Designing a minibinder against a Collinsella aerofaciens SMI1/KNR4 family protein

The target is an SMI1/KNR4 family protein from Collinsella aerofaciens.

Target sequence: MSDVYQGLSGLPNFRCLGAADSGAITEAEAKLGLSFSKEYRSYLESCSFASVNGHELTGICKSPRLDVVGATRAERGNWPDIDPAWYVLERTGVDGIVAWQDADGIVYFSIPGSGYMVVCDSLLEYVKR

Starting binder sequence: QNEIKKIIKTLKKFLKILLKFYRKYKKLLNKSANKSAVRPILQMMIEMILQVRRLIKYYEKELKLQQ

Computed backbone of the complex, before any changes:
Amino acid sequence: MSDVYQGLSGLPNFRCLGAADSGAITEAEAKLGLSFSKEYRSYLESCSFASVNGHELTGICKSPRLDVVGATRAERGNWPDIDPAWYVLERTGVDGIVAWQDADGIVYFSIPGSGYMVVCDSLLEYVKR
Amino acid sequence: QNEIKKIIKTLKKFLKILLKFYRKYKKLLNKSANKSAVRPILQMMIEMILQVRRLIKYYEKELKLQQ
Repeated sequence: MSDVYQGLSGLPNFRCLGAADSGAITEAEAKLGLSFSKEYRSYLESCSFASVNGHELTGICKSPRLDVVGATRAERGNWPDIDPAWYVLERTGVDGIVAWQDADGIVYFSIPGSGYMVVCDSLLEYVKR
Repeated sequence: QNEIKKIIKTLKKFLKILLKFYRKYKKLLNKSANKSAVRPILQMMIEMILQVRRLIKYYEKELKLQQ
């Protein structure tokens, strides 16, 4: 049982689409030129997309806004000096703030006009906020 | 049903106020020579705004379930 799935399922308003295919996850990493964190990969292996506790996470899905490849490519265009190893975890919908994650699971905000900041060190800690 | 609509309206008014303060504070912080010292405050404001939005979404879902 995935610790990530258990943590997500215990939070309010958890909704999850079926697991993403392992090949699709690997393909997304290749398209972006980066590695997902173990936590984010485990999340995708349980949920191709999830919303929980007021968050809409990226995933492997047809919606360009929520697809991790589409969202990351779009936001790399908006944030030209972003670390190429960061993928979009959530487009918050507040003031253009974007949540990113790296392969170690660290979560960052990019804030228009104010640069970047570390938020927390895991997906589960992020969605509890 | 009327209570939930009233709660949503109040939360939306509160969110507008929070966003006004956030935008003013962001402008003041961007002019600061010591931006790294004030970063945690901006993060707290962002998290507060997101928490209020989460409450609004919760009550909007509750309203739909009652219809």

All structures and changes in binding described here come from computation, and none has been measured.

Round 1. Problem: What does K26→M, in helix 1 of the starting binder, do to the complex? Solution: The variant is predicted to bind more weakly. Binder K26 forms a salt bridge with target D95 and a hydrogen bond to the backbone of target P112. With methionine there, the binder cannot be placed reliably. Methionine offers similar length but neither a charge nor a hydrogen-bond donor, so the loss of lysine's amino group is the likely cause. The starting sequence remains the working design.

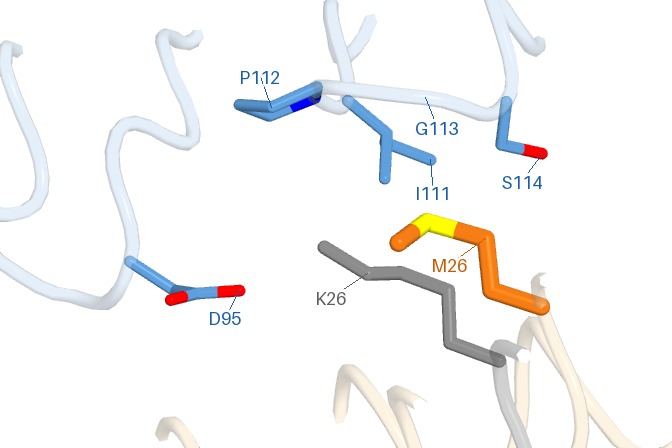
K26→M near target D95, P112 and S114, with the old side chain in gray, the new one in orange and target residues in blue. Dashes in these pictures mark polar contacts in a single prediction; the text counts only contacts that most of the models share.

Round 2. Problem: How does Q43→I + L50→M, both in binder helix 2, compare with the working design? Solution: Predicted binding is improved. Binder Q43 rests on target M117 and hydrogen-bonds to the V119 backbone, whereas I43 lies against target F109, M117 and V119. Binder M50 keeps leucine's contact with target V94 and adds T92. The wider nonpolar contact seems to outweigh the loss of hydrogen bonding, both at position 43 and between binder R54 and the target R129 backbone. Neither edit can be credited alone, and both are carried forward.

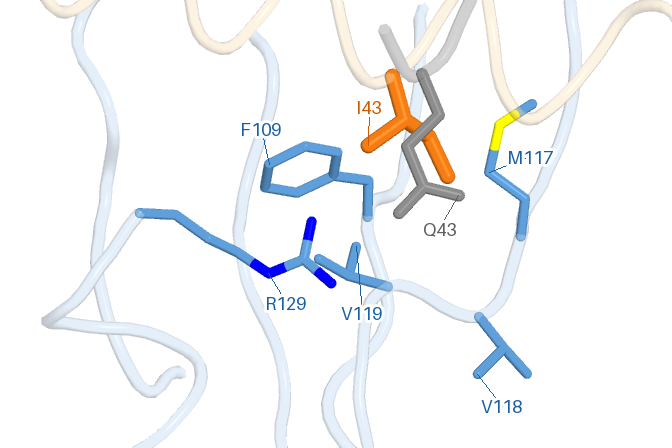
Q43→I beside target F109, M117 and V119.

Round 3. Problem: What follows from I46→M in binder helix 2? Solution: The edit is predicted to destabilize the complex greatly. Binder I46 nestles among target I97, F109 and I111, while the methionine variant has no dependable modelled arrangement. Both side chains are hydrophobic, which suggests that shape matters: this patch may suit a compact, branched residue better than a long, flexible one. I46 stays.

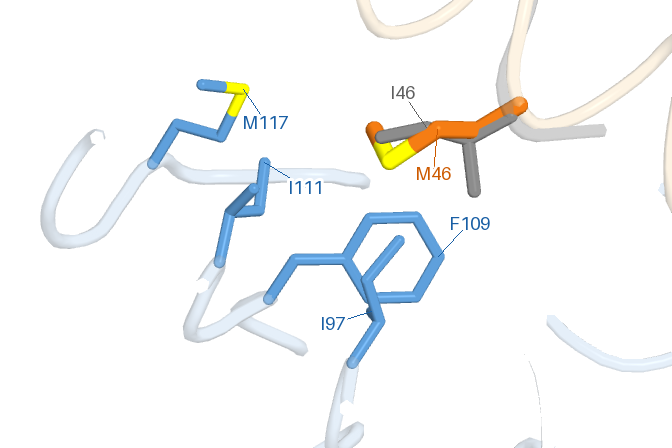
I46→M among target I97, F109, I111 and M117.

Round 4. Problem: How does the binder fare with K26→E in helix 1? Solution: Predicted binding is sharply reduced. In the working design, K26 pairs with target D95, donates a hydrogen bond to the P112 backbone and touches S114. No trustworthy pose emerges for the variant. Glutamate cannot donate that bond and would bring a negative charge toward target D95. Together with round 1, this points to a need for a positive donor here, and K26 is kept.

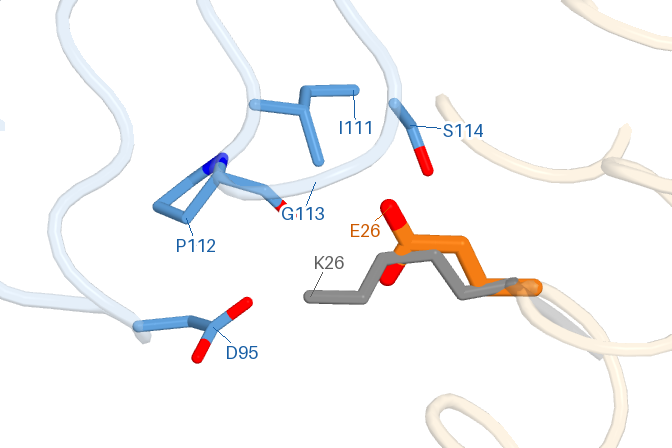
K26→E, with the variant laid onto the earlier design's pose, near target D95, P112 and S114.

Round 5. Problem: What is the effect of I43→V + R54→E in binder helix 2? Solution: The pair is far inferior by the score. Binder I43 covers target F109, M117 and V119, and binder R54 lies along target G54 and H55, hydrogen-bonding to the backbone of the first and to the histidine. The variant's placement is too uncertain to give new contacts. Valine may cover too little surface, and glutamate may be unable to replace arginine's bonds, but the effects cannot be separated. Both edits are dropped.

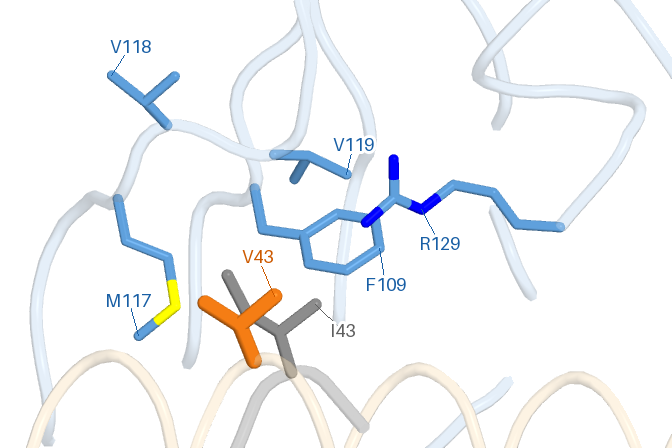
I43→V next to target F109, M117 and V119.

Round 6. Problem: What happens with R54→Y alone, in binder helix 2? Solution: This design is predicted to bind more tightly. Arginine's bonds to target G54 and H55 give way to a tyrosine that rests against target N13 and G54 and hydrogen-bonds to N13. Elsewhere, binder Q51 gains a hydrogen bond to the target N53 backbone, and binder L42 loses contact with target M117. A flat ring plausibly suits the backbone that a glycine leaves exposed. Y54 joins the working design.

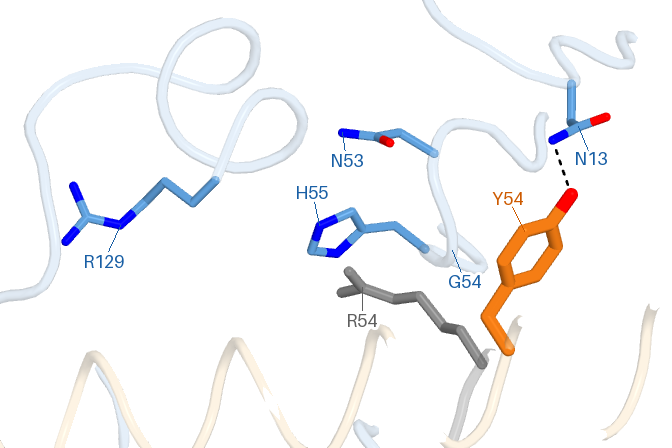
R54→Y with target N13, N53, G54 and H55.

Round 7. Problem: How does the binder respond to Y22→N + R39→W + I46→M, the first in helix 1 and the others in helix 2? Solution: It is predicted to bind much more weakly. Binder Y22 hydrogen-bonds to target D95 and leans on I97, binder R39 meets target M117, and binder I46 sits on target I97, F109 and I111. The variant finds no convincing position. I46→M was very costly alone and could account for the result, so little can be concluded about the other two edits. None is retained.

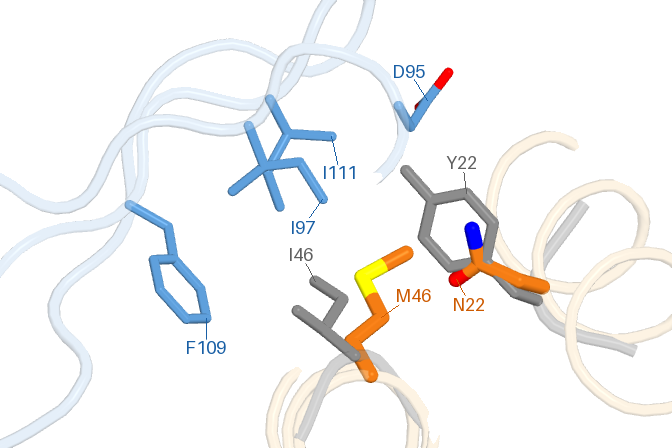
I46→M and Y22→N, with the variant laid onto the earlier design's pose, near target D95, I97, F109 and I111.

Round 8. Problem: Does R53→V, in binder helix 2, alter the prediction? Solution: Yes, predicted binding is greatly reduced. Binder R53 lies against target G93 and hydrogen-bonds to the backbones of T92 and G93, whereas the valine variant cannot be positioned with confidence. Valine is short and has no side-chain donor, so it probably leaves this target loop unengaged. It is also less favorable in a helix. The working design keeps R53.

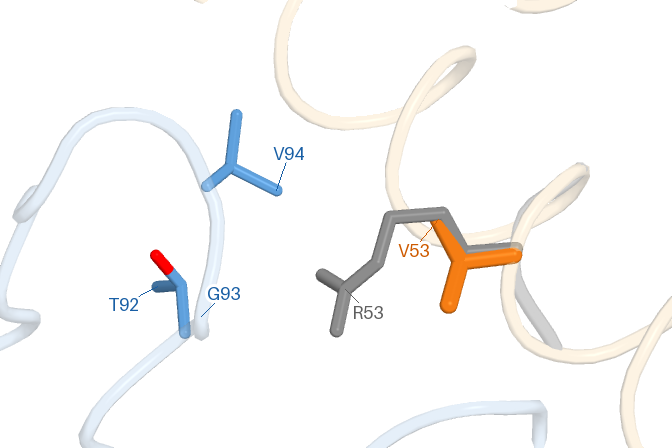
R53→V, with the variant laid onto the earlier design's pose, beside target T92, G93 and V94.

Round 9. Problem: What comes of L29→Q in binder helix 1? Solution: Predicted binding is essentially unchanged. Binder L29 only grazes target S114 and M117. Glutamine makes fuller contact with M117, and binder N30 settles against target S114, yet these additions bring no clear benefit, perhaps because they lie at the rim of the interface. L29 remains.

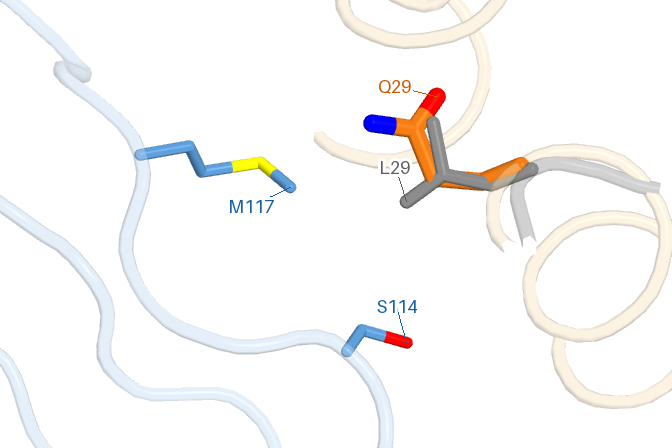
L29→Q near target S114 and M117.

Round 10. Problem: Where does N30→K + Y58→M + K64→R, the first in binder helix 1 and the rest in helix 2, leave the design? Solution: It is superior by the score. Binder N30 gives up a hydrogen bond to target S114, and K30 merely brushes target G113. Binder M58 makes a glancing contact with target N13 where Y58 had no lasting partner, and position 64 has no steady contact in either form. These contacts do not explain the gain. All three edits enter the working design, with none singled out.

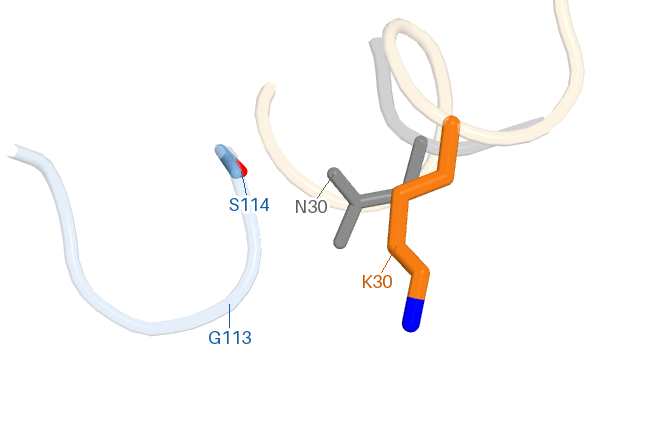
N30→K beside target G113 and S114.

Round 11. Problem: What does E47→F do in binder helix 2? Solution: It is predicted to stabilize the complex. Binder E47 forms a salt bridge with target R129. Phenylalanine gives up that charge pairing but still lies against R129, and it also reaches target H55, F109, V119 and Y126. The ring appears to fill a largely aromatic and nonpolar hollow, which may be worth more than a salt bridge competing with water. F47 is carried forward.

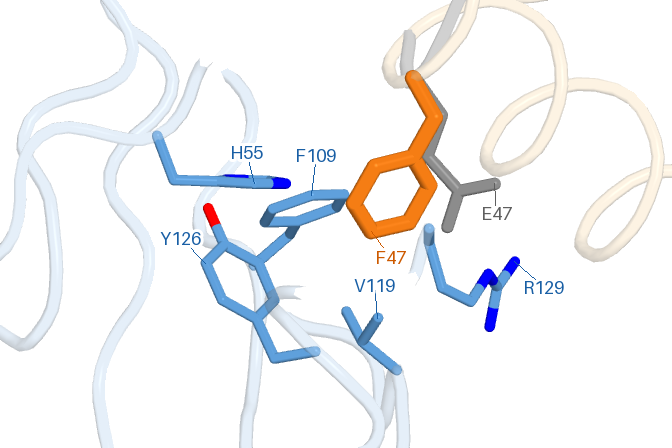
E47→F among target H55, F109, V119, Y126 and R129.

Round 12. Problem: How does R39→Y + F47→L, both in binder helix 2, compare? Solution: The variant is predicted to bind far more weakly. Binder Y39 meets target M117 as arginine does. Binder L47 retains target F109 and R129 but loses H55, V119 and Y126. The contacts suggest that leucine underfills the hollow, although a cost from Y39 cannot be excluded. Neither edit is kept.

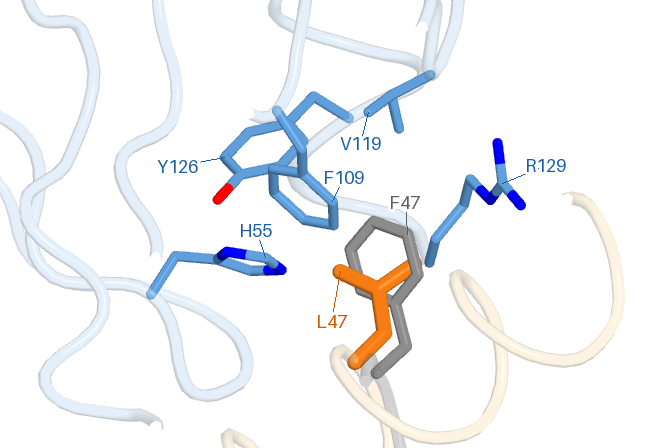
F47→L with target H55, F109, V119, Y126 and R129.

Round 13. Problem: What is the result of R53→K in binder helix 2? Solution: The two designs are about level by the score. In the current working design, R53 hydrogen-bonds to the backbone of target G93, and lysine does the same. Set beside the valine of round 8, this suggests that the position needs a long, positive donor and that either basic residue can serve. R53 stays in place.

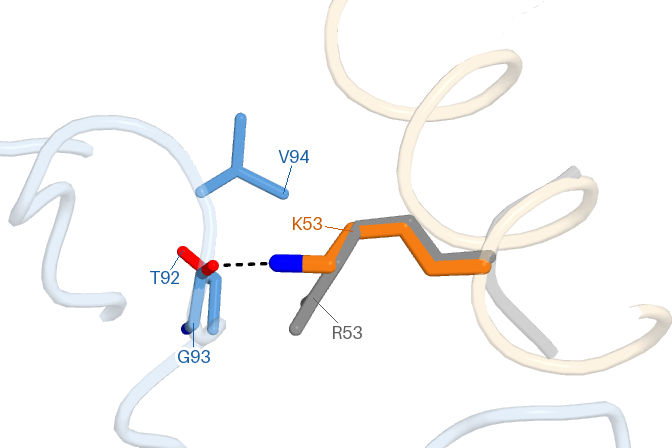
R53→K next to target T92, G93 and V94.

Round 14. Problem: What follows from R39→Q + M44→D in binder helix 2? Solution: Predicted binding is about the same. Binder Q39 preserves arginine's contact with target M117, and binder D44 forms a salt bridge with target R129 where M44 had no stable contact. A surface salt bridge may do little more than repay the cost of displacing water, or the two edits may offset each other. The pair is set aside.

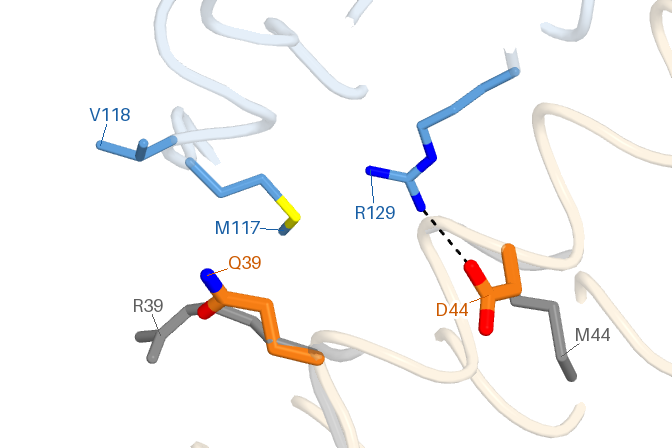
R39→Q + M44→D near target M117, V118 and R129.

Round 15. Problem: How does the binder fare with Y22→S + I43→T + M50→F, spanning helices 1 and 2? Solution: The combination is predicted to destabilize the complex severely, and the binder adopts a different pose. Binder S22 loses tyrosine's hold on target D95 and I97. Binder T43 keeps target M117 and bonds to the V118 backbone but leaves F109 and V119. Binder position 50 moves from target T92 to I82, W86 and Y116. Smaller polar residues may loosen the original fit, or the new ring may disrupt it, so no single edit takes the blame. All are discarded.

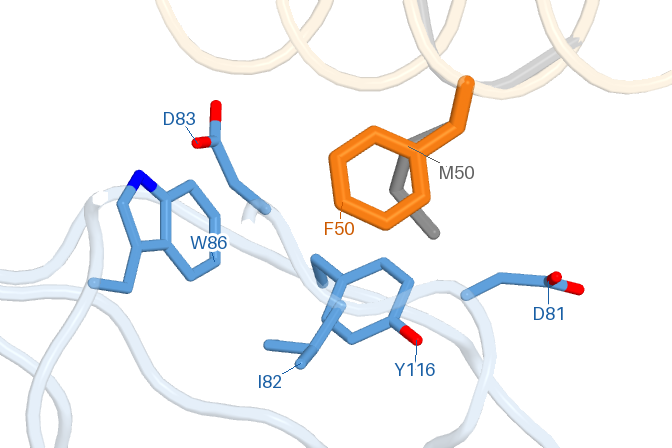
M50→F, with the old binder laid onto the new pose, near target I82, W86 and Y116.

Round 16. Problem: What happens with Y54→F in binder helix 2? Solution: The variant is predicted to bind about as tightly as the working design. Phenylalanine lacks the hydroxyl that bonds to target N13, but its ring still rests on target N13 and G54. The benefit in round 6 therefore probably owes more to the ring than to that hydrogen bond. Y54 is retained.

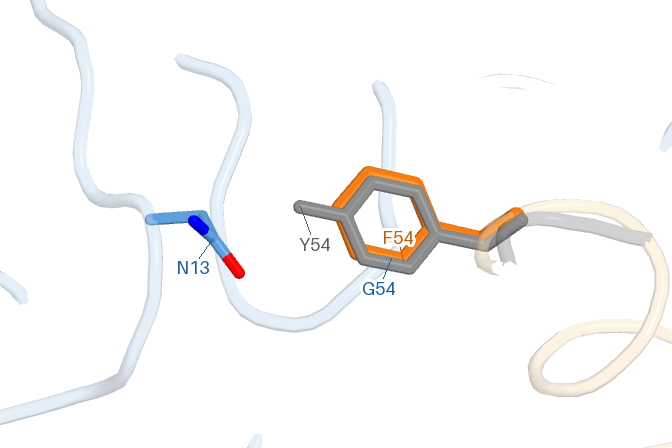
Y54→F beside target N13 and G54.

Round 17. Problem: What is the effect of A33→S, in the loop between the binder's helices? Solution: Predicted binding is effectively unchanged. Neither alanine nor serine makes lasting contact with the target, and a loop can often accommodate either small residue. The working design keeps A33.

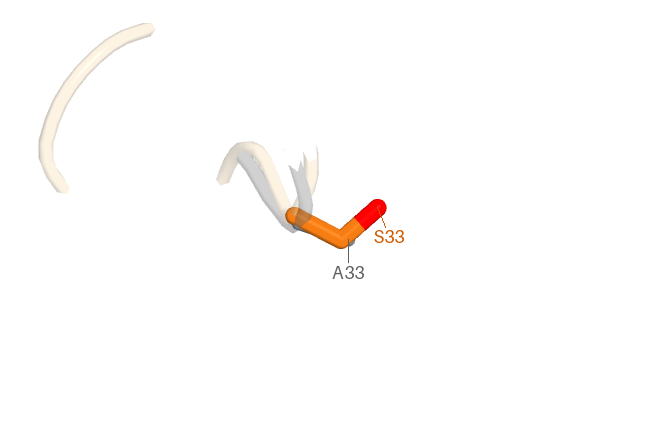
A33→S, with no target residue close enough to be drawn.

Round 18. Problem: How does E62→L, in binder helix 2, compare? Solution: It is neither clearly superior nor inferior by the score. The edit replaces a charge with a hydrophobic group, but neither residue engages the target consistently, so leucine presumably has nothing to bury itself against. It is not adopted.

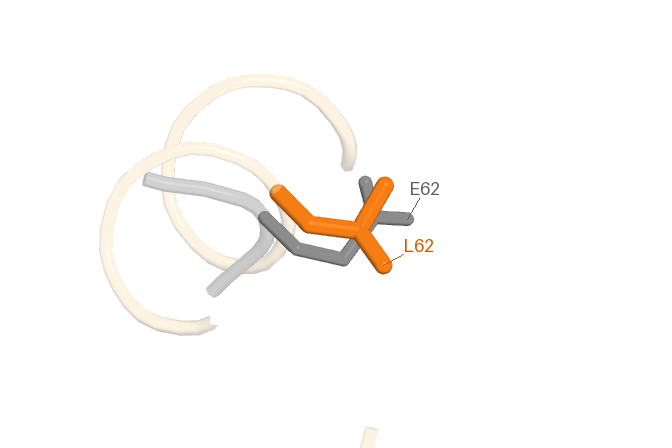
E62→L, with no target residue near enough to show.

Round 19. Problem: Does L55→M, in binder helix 2, alter the prediction? Solution: Predicted stability stays much the same. Although binder position 55 is next in sequence to Y54, neither leucine nor methionine there has a steady target partner. Consecutive side chains in a helix point in different directions, which likely explains the indifference. L55 stays.

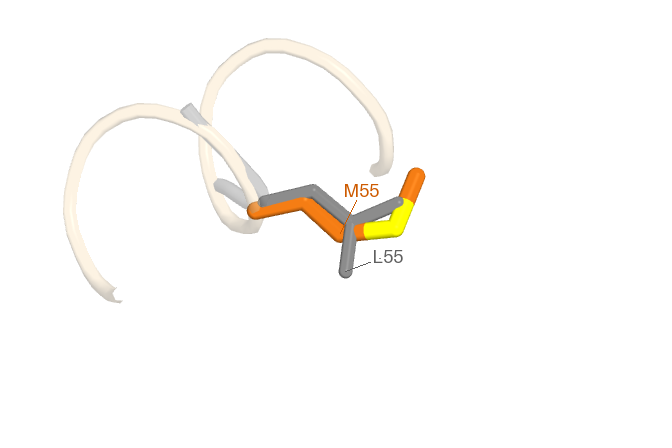
L55→M, with no target residue within drawing range.

The best design overall is the working design reached in round 11, carrying N30→K + Q43→I + E47→F + L50→M + R54→Y + Y58→M + K64→R. It is far superior to the start by the score, and its interface is predicted with confidence.

Final binder sequence: QNEIKKIIKTLKKFLKILLKFYRKYKKLLKKSANKSAVRPILIMMIFMIMQVRYLIKMYEKELRLQQ

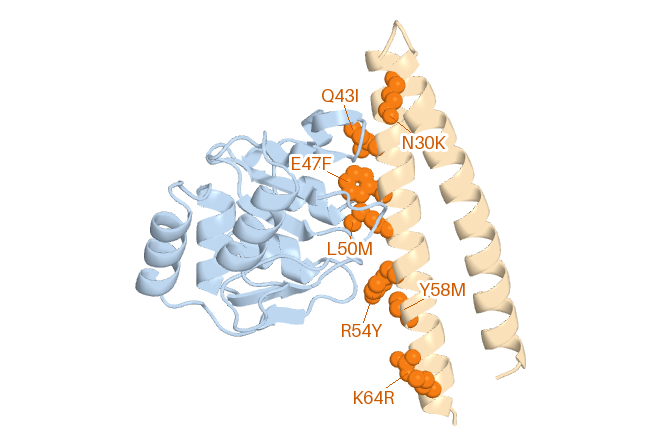
The whole final complex, with the target in pale blue, the binder in pale orange and the side chains that differ from the start as orange spheres.

Against this target, the predictions favor a hydrophobic face on binder helix 2 laid across the target's strands. Its center is isoleucine at 43 on target F109, M117 and V119, isoleucine at 46 on target I97, F109 and I111, and phenylalanine at 47 reaching across to target H55, Y126 and R129. Binder R39, I49 and M50 extend the face to target M117, V94 and T92, respectively. At binder position 54, either tyrosine or phenylalanine supplies a ring for target N13 and G54.

Around that center, the predictions favor side chains that can reach polar partners. Binder K26 pairs with target D95 and the P112 backbone, and arginine or lysine at binder position 53 bonds to the target G93 backbone. Binder Y22 also bonds to target D95, and binder Q51 to the target N53 backbone, though neither is tested alone.

The predictions argue against removing or reversing the charge at binder position 26, methionine at 46 and valine at 53. Smaller residues at 22, 43 or 47 and glutamate at 54 also look unfavorable, but appear only in combined edits. Single edits at binder positions 29, 33, 55 and 62 make little difference, and an added contact at the rim is no assurance of tighter predicted binding.